A tyrosine on a helix of the target, a cytochrome P450 from Candidatus Lokiarchaeota, marks the place where a hydrophobic patch meets a group of acidic side chains. The starting design, a 68-residue minibinder, lays its strands across this helix and pairs its fourth strand with a neighbouring strand of the target.

Target sequence: MKTFRKKDGGVIQLINKEKMMDWPVELPLIYIEYIRSERIESYGDAQKEVTKYLNSVLKDVAVPRLIEVLEGKNDEEIINALDRIENIANQNLDMARPIKPYLEDLIGKKNKDIKEKANNILELFRKEERRKELNKRRKKMKEKEDLFMQGKISAEEYADARKKYIEFRDNR

Starting design: MRVRELEAEPPPGYRRVRAFLMEVKGRNFLVQFLQRREGDAIVIKVDIIAVEDEEEAERLAKYALRRR

The predicted pose of the binder on its target:
């Protein structure tokens, strides 16, 4: 059992991850949803500890089990797993990141539904990369703006940085 | 894999239960999430029971009190 101490002196006892290794594939995900729906983590310091515990179940148990399904040969199970992975990715893309190489492998499959679902999830990662690059370029443009305001670079140098940012932002 | 939530009755000493019928590789399981207070502790228990079909799962979920 995993034990959490509440501020009122009470205790929360949850299942050890090791005991989940014999569980059916989707049960760790259903368990996470159950704990959240029962508001078990609703208390202050216990809330942070229970959330960390649930994230560890997702990372160490649920995600590896989903990867195992994607490596299998049952297309219906793969499709069902991809639906679960999409939900995880929409809520927390970083938790789905270890699955990315397996999604890339699925693009080569002949099943159209598998290819489409895998690509939809991969698009979430592409959008994240674009947002990060946009933010990086916006920061560089802001640094040039500050330097221009300090008189350390010319108006032309700042205008060039601004033009490059706008061209990237508007170009796909 | 298929997962369906079933109606369930908590066994003695438990406040809440949720029950699911899960099909994995052609085998059926009744899964029950149970919650109880044990002194000052909130204790979560998960029971996994192999069953033949949905009728058995529904029966076991509703007859947990009678199995004692």
């Amino acid at each position: 059992m995993k034990t959490f101490r509440k501020k009122d002196g009470g205790v929360i006892q949850l299942i050890n991850k090791e005991k989940m290794m014999d569980w059916p594939v989707e049960l760790p995900l259903i368990y996470i949803e159950y704990i959240r729906s029962e508001r078990i983590e609703s208390y202050g310091d216990a809330q942070k500890e229970v959330t960390k515990y649930l994230n560890s179940v997702l990372k160490d148990v649920a995600v590896p089990r989903l990867i195992e399904v994607l490596e299998g040969k049952n297309d219906e199970e793969i499709i069902n797993a991809l639906d679960r992975i999409e939900n995880i990715a929409n809520q927390n893309l970083d938790m789905a990141r270890p699955i990315k190489p397996y999604l890339e492998d699925l693009i080569g499959k002949k099943n159209k539904d598998i290819k489409e679902k895998a690509n939809n999830i991969l698009e979430l990662f592409r959008k994240e990369e674009r947002r990060k690059e946009l933010n990086k370029r916006r920061k560089k443009m802001k640094e040039k703006e500050d330097l221009f305001m300090q008189g350390k670079i010319s108006a032309e140098e700042y205008a060039d940085a601004r033009k490059k940012y706008i061209e990237f932002r508007d170009n796909r | 894999m298929r997962v369906r939530e079933l109606e369930a009755e908590p066994p003695p000493g438990y406040r809440r239960v949720r029950a699911f019928l899960m099909e994995v590789k052609g085998r059926n399981f009744l899964v029950q999430f149970l919650q109880r207070r044990e002194g000052d502790a909130i204790v979560i228990k998960v029971d996994i029971i192999a069953v033949e079909d949905e009728e058995e799962a529904e029966r076991l979920a509703k007859y947990a009190l009678r199995r004692r």

The tyrosine, target Tyr34, is contacted by binder Arg18, Phe33 and Ile44, and the patch continues through target Tyr31, Ile30, Leu27 and Trp23. The strand pairing joins the backbone of binder Asp40, Ile42 and Ile44 to that of target Val11 and Gln13.

All structures and outcomes here are computed, and none has been confirmed by experiment. Each variant is built on the baseline, the best design so far, and its mutations are carried forward only if it improves on that baseline.

## R2E+K45R

Binder Arg2 lies in a loop with no steady target contact, while Lys45, on the fourth strand, grazes target Ile15. With R2E+K45R in place, the binder is predicted to underperform the baseline. No reliable pose emerges, so contacts cannot explain the result. One possibility is that the charge reversal at position 2 suits this glutamate-rich site poorly.

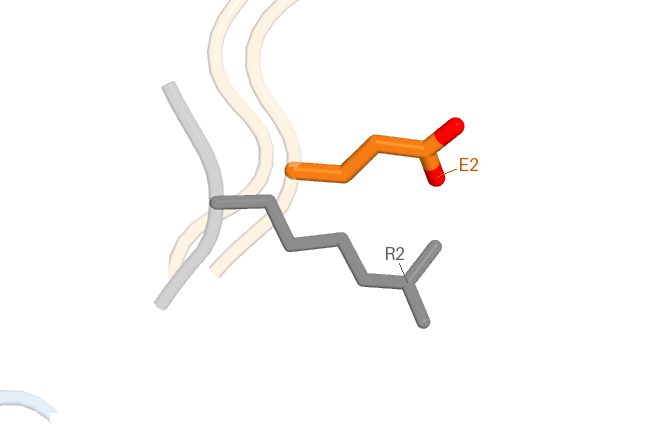
R2E, with no target residue near enough to draw; in the close-ups, old side chains are gray, new ones orange and target residues blue. Here and below, any dashes link polar atoms that lie close in one sampled model; the text counts only contacts that most of the models share.

## L34K+V43Q

Binder Leu34, on the third strand, brushes target Tyr34, and Val43, on the fourth, rests against target Gln13. Carrying L34K+V43Q, the binder is expected to bind more readily, and it becomes the baseline. Lys34 remains peripheral, but Gln43 adds a hydrogen bond to its packing against Gln13, and binder Arg2 gains a salt bridge with target Glu77. Pairing two amide side chains plausibly helps, although neither mutation is tested alone.

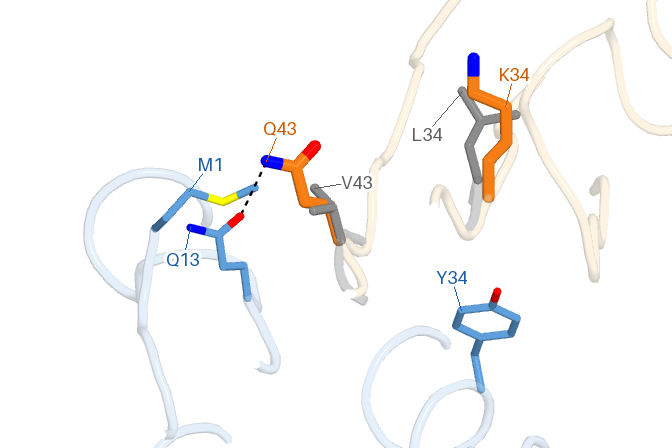
V43Q and L34K, with target Met1, Gln13 and Tyr34.

## M22L+F33Y

Binder Met22, on the second strand, lies against target Pro24, Leu27 and Ile30, while Phe33, on the third, sits among target Leu27, Ile30, Tyr31 and Tyr34. If M22L+F33Y is introduced, the baseline remains by far the better predicted binder. The variant cannot be placed with confidence. A hydroxyl may be costly to bury in this hydrophobic patch, and branched leucine may fit less well than flexible methionine.

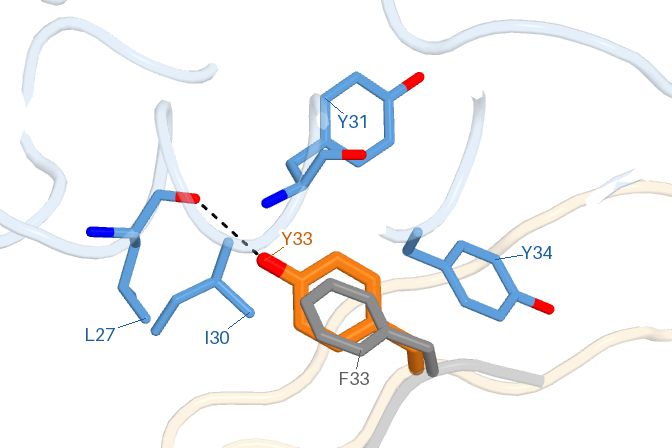
F33Y, with target Leu27, Ile30, Tyr31 and Tyr34.

## Q35H+D40Q+K45A

Binder Gln35, on the third strand, hydrogen-bonds to target Glu38, the loop residue Asp40 pairs backbones with target Val11, and Lys45 now has no steady partner. The variant Q35H+D40Q+K45A gives a loss of predicted affinity. His35 only grazes target Tyr34, Gln40 bonds instead to the backbone of target Gly10, and Ala45 makes no lasting contact. Binder Arg2 also loses its bridge to target Glu77, so the cost may be spread over several polar interactions.

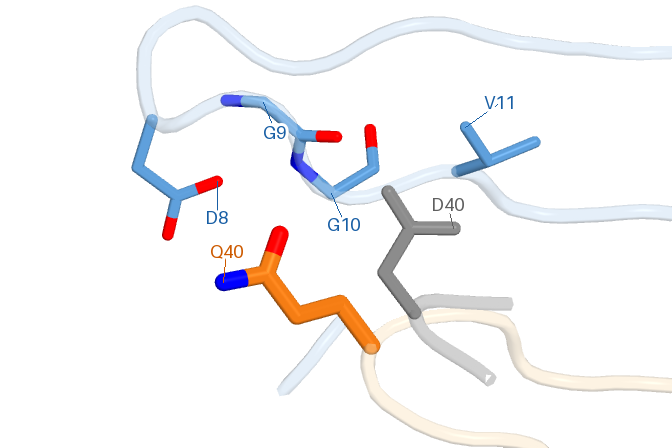
D40Q, with target Asp8, Gly9, Gly10 and Val11.

## R18Y+D40N

Binder Arg18, on the second strand, lies along target Tyr34 and hydrogen-bonds to Ser37, while binder Asp40 holds the backbone of target Val11. With R18Y+D40N in place, the modelled binder appears to fall short of the baseline. Its pose is uncertain and the cause unresolved, since each mutation removes a charge from a different part of the interface.

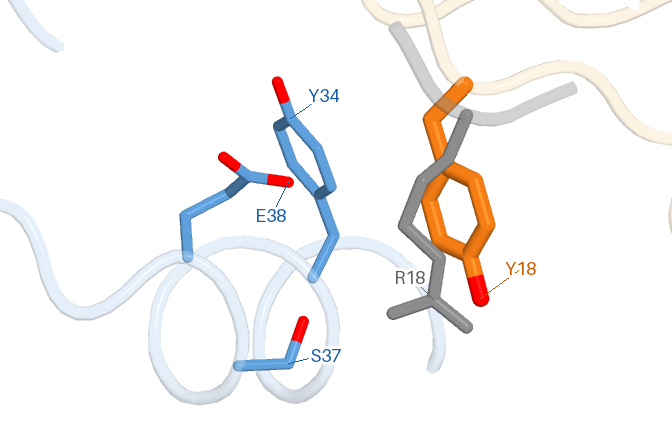
R18Y, with target Tyr34, Ser37 and Glu38.

## R2F+F33V

In the baseline, binder Arg2 forms salt bridges with target Glu26 and Glu77, and Phe33 covers the hydrophobic face of the target helix. Carrying R2F+F33V, the binder is predicted to bind far less readily. No dependable pose is found. Valine is probably too short to span the surface from target Leu27 to Tyr34, and phenylalanine cannot replace the salt bridges.

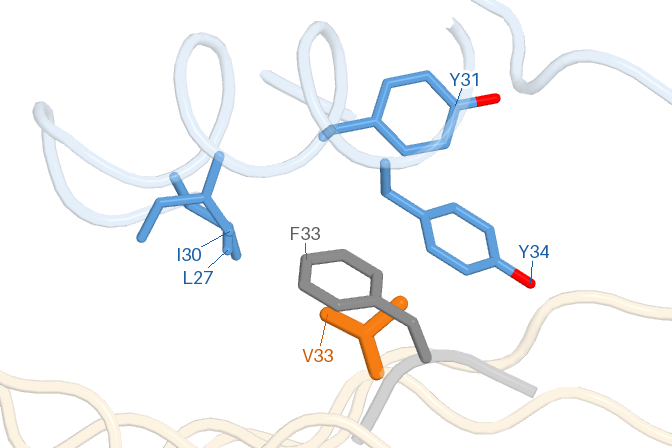
F33V, with target Leu27, Ile30, Tyr31 and Tyr34.

## F20I+F33V

Binder Phe20, on the second strand, contacts target Ile30, which is also one of the partners of binder Phe33. If F20I+F33V is introduced, the baseline is expected to remain much the stronger binder. The complex is again poorly defined. F33V has now accompanied a large loss with two different partners, which suggests that the ring at position 33 matters and says little about F20I itself.

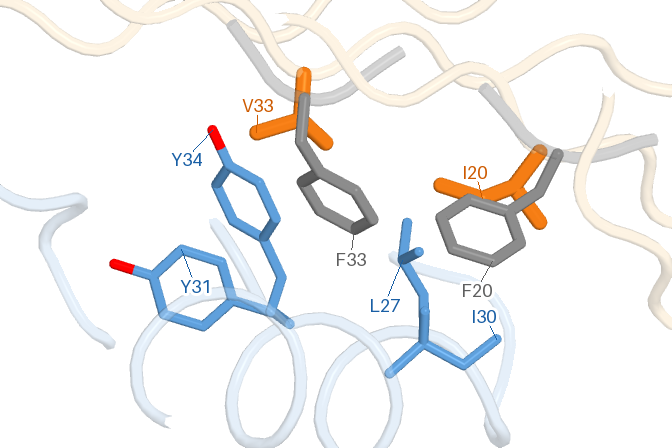
F33V and F20I, with the variant laid onto the earlier design's pose beside target Leu27, Ile30, Tyr31 and Tyr34.

## R2Y+Q43E

Binder Arg2 bridges target Glu26 and Glu77, and binder Gln43 hydrogen-bonds to target Gln13. The variant R2Y+Q43E shows a drop in computed affinity. Tyr2 finds no steady partner, and Glu43 touches target Met1 and Gln13 without the hydrogen bond. The binder's own Met1 settles against target Glu26, while its Phe20 and Met22 lose contact with target Ile30 and Pro24, respectively. The missing polar bonds and looser packing could both contribute.

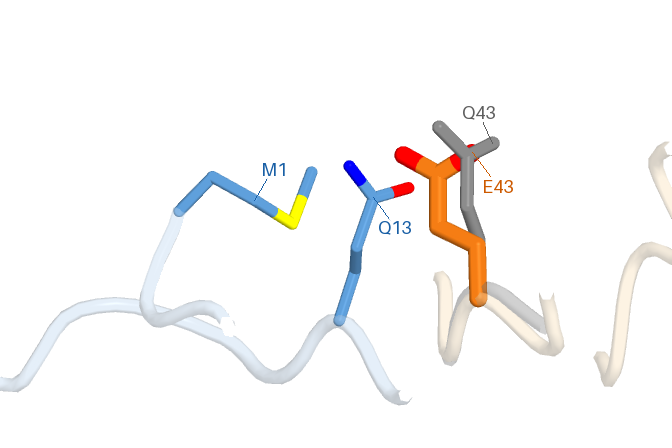
Q43E, with target Met1 and Gln13.

## F33Y+Q43F

Binder Phe33 occupies the hydrophobic patch, and Gln43 both packs and hydrogen-bonds with target Gln13. With F33Y+Q43F in place, the binder is predicted to underperform the baseline by a wide margin. There is no trustworthy pose to inspect. A second large loss involving F33Y suggests that the patch accommodates a hydroxyl poorly, although Phe43 also gives up a hydrogen-bonding amide.

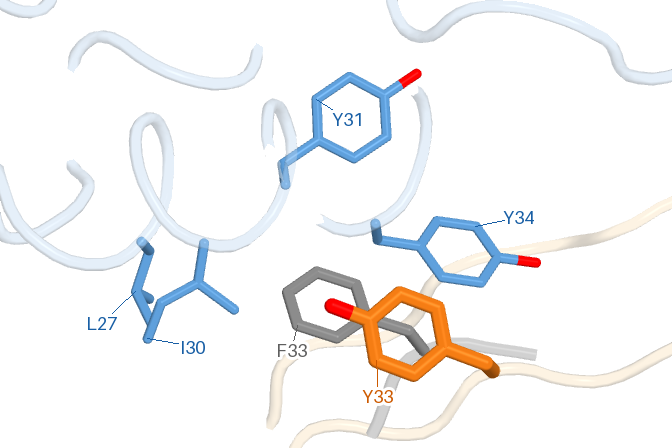
F33Y, beside target Leu27, Ile30, Tyr31 and Tyr34.

## F29Y+A64P

Neither binder Phe29, on the third strand, nor Ala64, in a loop near the C-terminus, touches the target consistently. Carrying F29Y+A64P, the binder is modelled as binding more readily, and both mutations enter the baseline. Tyr29 and Pro64 likewise lack steady target contacts, so the interface does not explain the gain. An effect on the binder's own conformation, such as proline stiffening the loop, is conceivable.

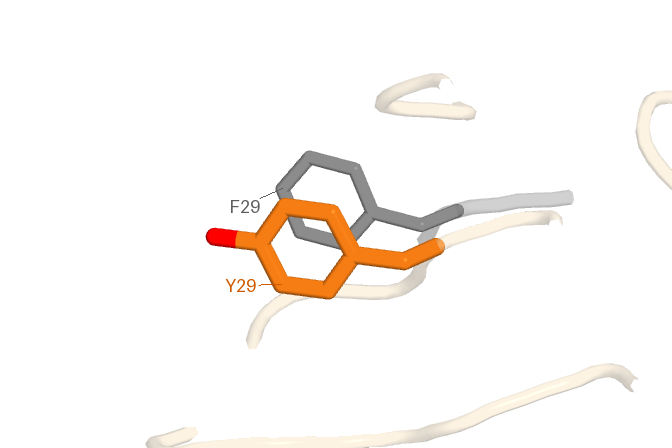
F29Y, with no target residue close enough to be drawn.

## R15S+R18I

On the binder's second strand, Arg15 has no steady partner, whereas Arg18 lies against target Tyr34, hydrogen-bonds to Ser37 and here forms a salt bridge with Glu38. If R15S+R18I is introduced, the baseline stays the better predicted binder. Ser15 makes no lasting contact, and Ile18 keeps only the packing against Tyr34. Isoleucine may offer too little surface to offset the lost polar bonds, though removing the charge at position 15 could also matter.

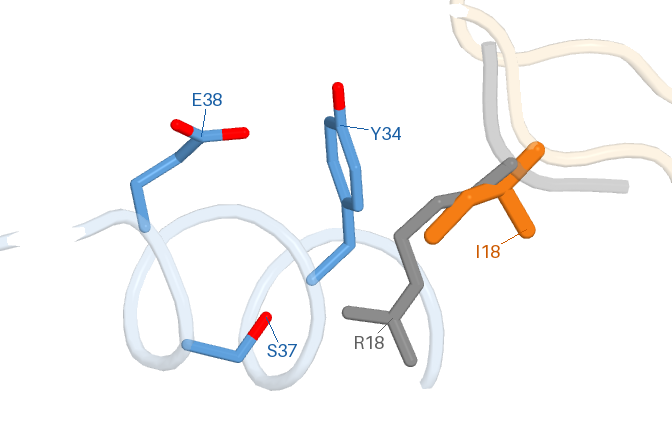
R18I, with target Tyr34, Ser37 and Glu38.

## R16M+M22E

Binder Arg16, also on the second strand, forms a salt bridge with target Glu38, and Met22 contacts target Pro24, Glu26, Leu27 and Ile30. The variant R16M+M22E brings a large loss of predicted affinity. Met16 has a backbone hydrogen bond to target Tyr34 in place of the bridge, Glu22 retains only Pro24, and binder Ala41 parts from target Val11. A carboxylate beside hydrophobic residues and Glu26 is probably unfavourable, compounding the loss of the ion pair.

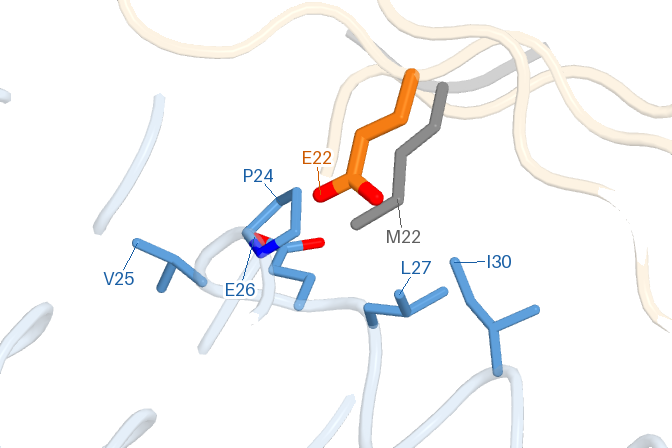
M22E, with target Pro24, Val25, Glu26, Leu27 and Ile30.

## P10R+Q43V

Binder Pro10 lies in a loop without steady target contact, and Gln43, hydrogen-bonded to target Gln13, here returns to its starting identity. With P10R+Q43V in place, the binder is expected to bind less well than the baseline. Arg10 finds no regular partner, and Val43 touches Gln13 without the side-chain bond. This supports a role for the amide at position 43, although P10R prevents a clean comparison.

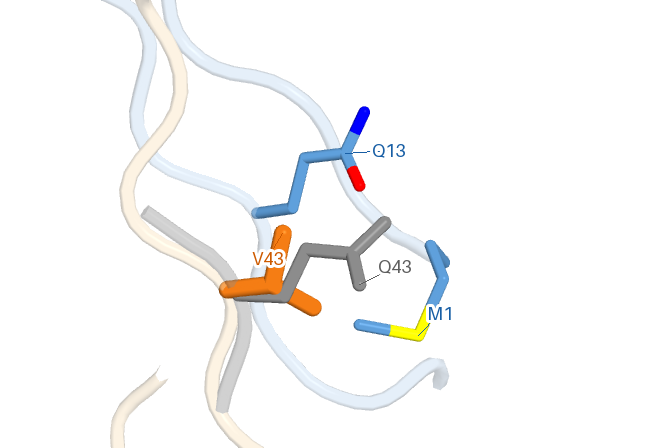
Q43V, with target Met1 and Gln13.

## K25E+Q35S

Binder Lys25, in a loop, just reaches target Glu77, while Gln35 hydrogen-bonds to target Tyr34 and Glu38. Carrying K25E+Q35S, the binder is predicted to engage the target less readily. Glu25 still skims Glu77, and Ser35 makes only a glancing contact with Tyr34. Serine seems too short to reproduce the glutamine's bonds, and the two glutamates may repel each other.

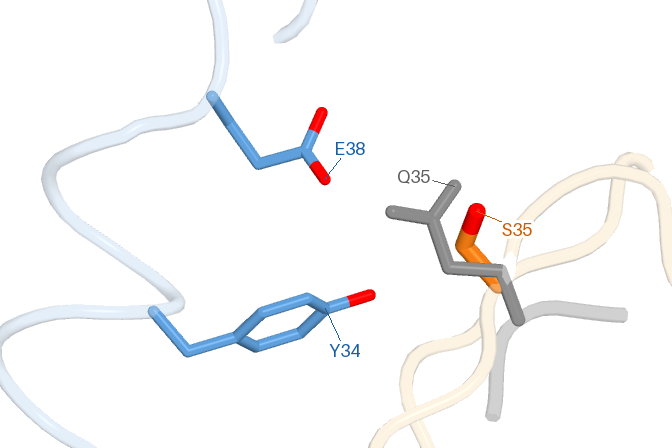
Q35S, with target Tyr34 and Glu38.

## M1E+I42T

Binder Met1 has no steady target contact, while Ile42, on the fourth strand, pairs backbones with target Val11 and Gln13 and leans on target Tyr43. If M1E+I42T is introduced, the baseline is surpassed in predicted binding, and the variant replaces it. Thr42 keeps the backbone bonds but not the Tyr43 contact, and Glu1 has no steady partner. These contacts do not account for the gain, though they suggest that the pairing needs no large hydrophobic side chain here.

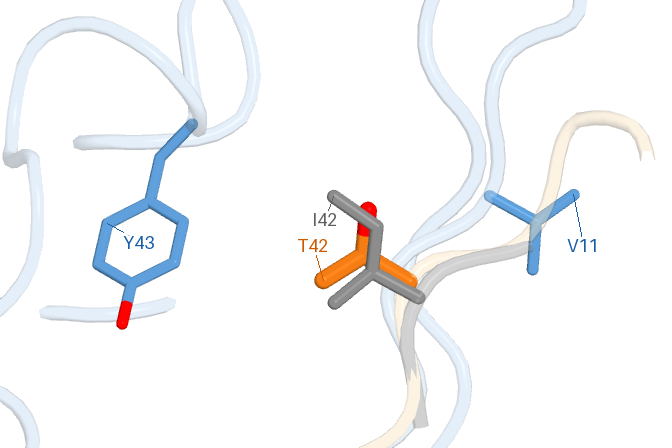
I42T, with target Val11 and Tyr43.

## R18F+Q35V

Binder Arg18 contacts target Tyr34 and Ser37, and binder Gln35 hydrogen-bonds to the adjacent target Glu38. The variant R18F+Q35V produces a steep fall in computed affinity. It yields no reliable pose. Valine cannot supply the bond to Glu38, and every replacement of Gln35 has accompanied a loss, so Q35V is a reasonable suspect, alone or in combination with R18F.

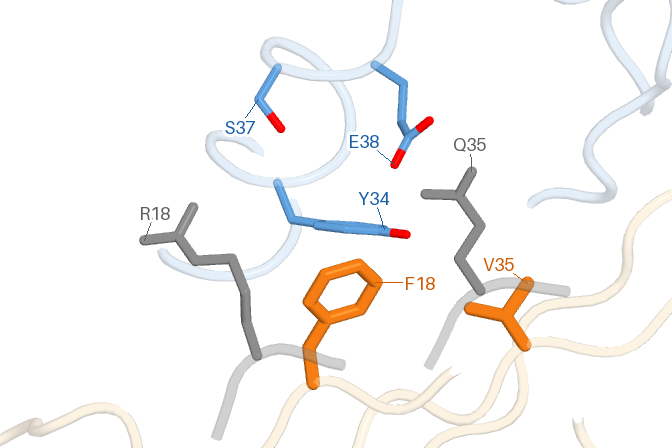
R18F and Q35V, with target Tyr34, Ser37 and Glu38.

## D40L+I44K

Binder Asp40 and Ile44 bond to the backbone of target Val11 and Gln13, respectively, and the Ile44 side chain sits among target Leu14, Tyr34 and Ile35. With D40L+I44K in place, the modelled binder appears far weaker than the baseline. It adopts a different pose, in which Leu40 merely brushes target Asp8. Lys44 pairs backbones with Val11 and Gln13, touches Tyr34, and hydrogen-bonds to target Ser37 and the backbone of Tyr34 and Ile35. The shift may reflect the cost of placing a charge in a hydrophobic recess.

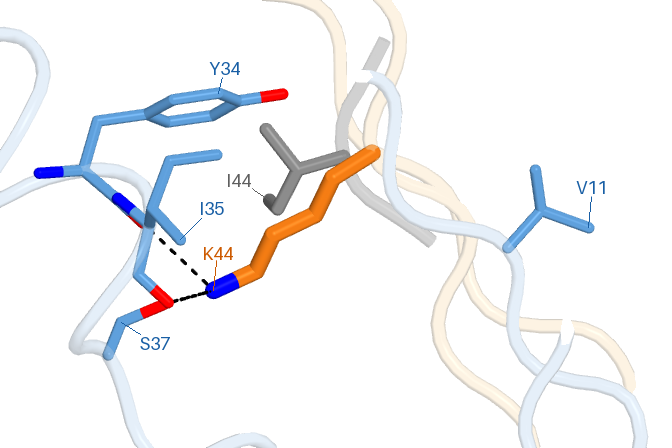
I44K, with the old binder laid onto the new pose beside target Val11, Tyr34, Ile35 and Ser37.

## R18F+F20I+A41L

Binder Arg18 contacts target Tyr34 and Ser37, Phe20 rests on target Ile30, and Ala41, on the fourth strand, touches target Val11. Carrying R18F+F20I+A41L, the binder is expected to bind more readily, and all three mutations are kept. Phe18 retains Tyr34 without the Ser37 bond, Ile20 retains Ile30, and Leu41 reaches both Val11 and Gln13 of the target, although binder Met22 loses target Glu26 and Ile30. Broader packing by leucine and aromatic contact with Tyr34 may each help, but their shares cannot be separated.

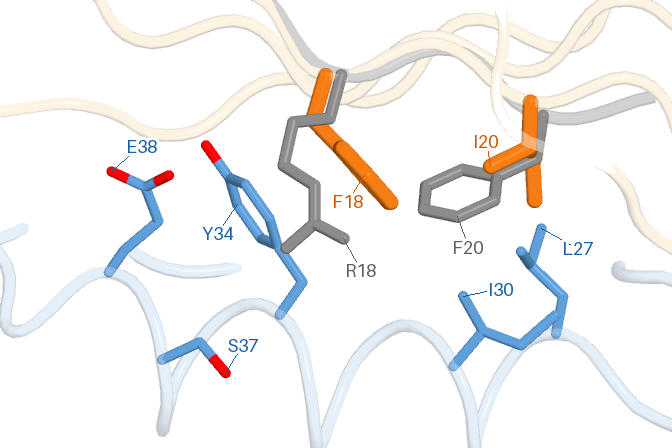
R18F and F20I, with target Leu27, Ile30, Tyr34, Ser37 and Glu38.

## The resulting design and its interface

The best design overall carries M1E+R18F+F20I+F29Y+L34K+A41L+I42T+V43Q+A64P. It is predicted to bind far better than the starting design, and its interface is modelled with confidence.

Final design: ERVRELEAEPPPGYRRVFAILMEVKGRNYLVQFKQRREGDLTQIKVDIIAVEDEEEAERLAKYPLRRR

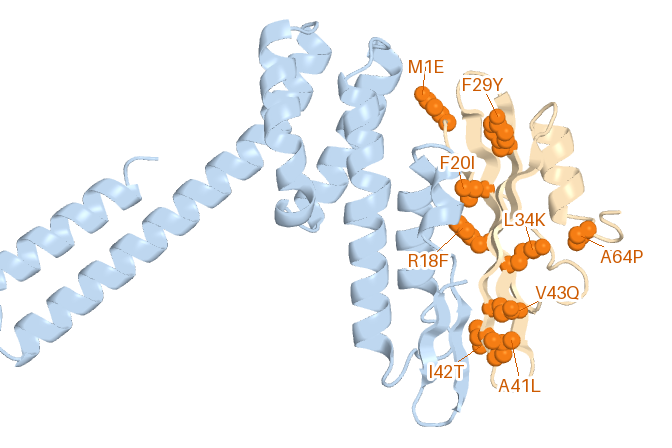
The whole final complex, with the target pale blue, the binder pale orange and side chains that differ from the start as orange spheres.

Because every variant combines mutations, preferences at single positions remain inferences. The predictions favour a hydrophobic centre, with binder Phe33 against target Leu27, Ile30, Tyr31 and Tyr34, and binder Ile44 against target Leu14, Tyr34, Ile35 and Ile40. Binder Met22, Val46 and Ile48 extend this surface towards target Trp23 and Pro24. In suitable combinations, binder position 18 accepts arginine or phenylalanine, and position 20 phenylalanine or isoleucine.

Beside this centre, the predictions favour intact backbone pairing from binder positions 40, 42 and 44 to target Val11 and Gln13, supported by leucine at 41 and glutamine at 43. The acidic rim is best met by cations and hydrogen-bond donors: binder Arg2 for target Glu26 and Glu77, binder Arg16 and Gln35 for target Glu38, and binder Arg37 and Thr42 for target Glu41. On the same evidence, a binder should avoid tyrosine or valine at 33, a charge in the hydrophobic contacts at 22 or 44, and mutations that remove the polar bonds made at 2, 16, 35 and 43.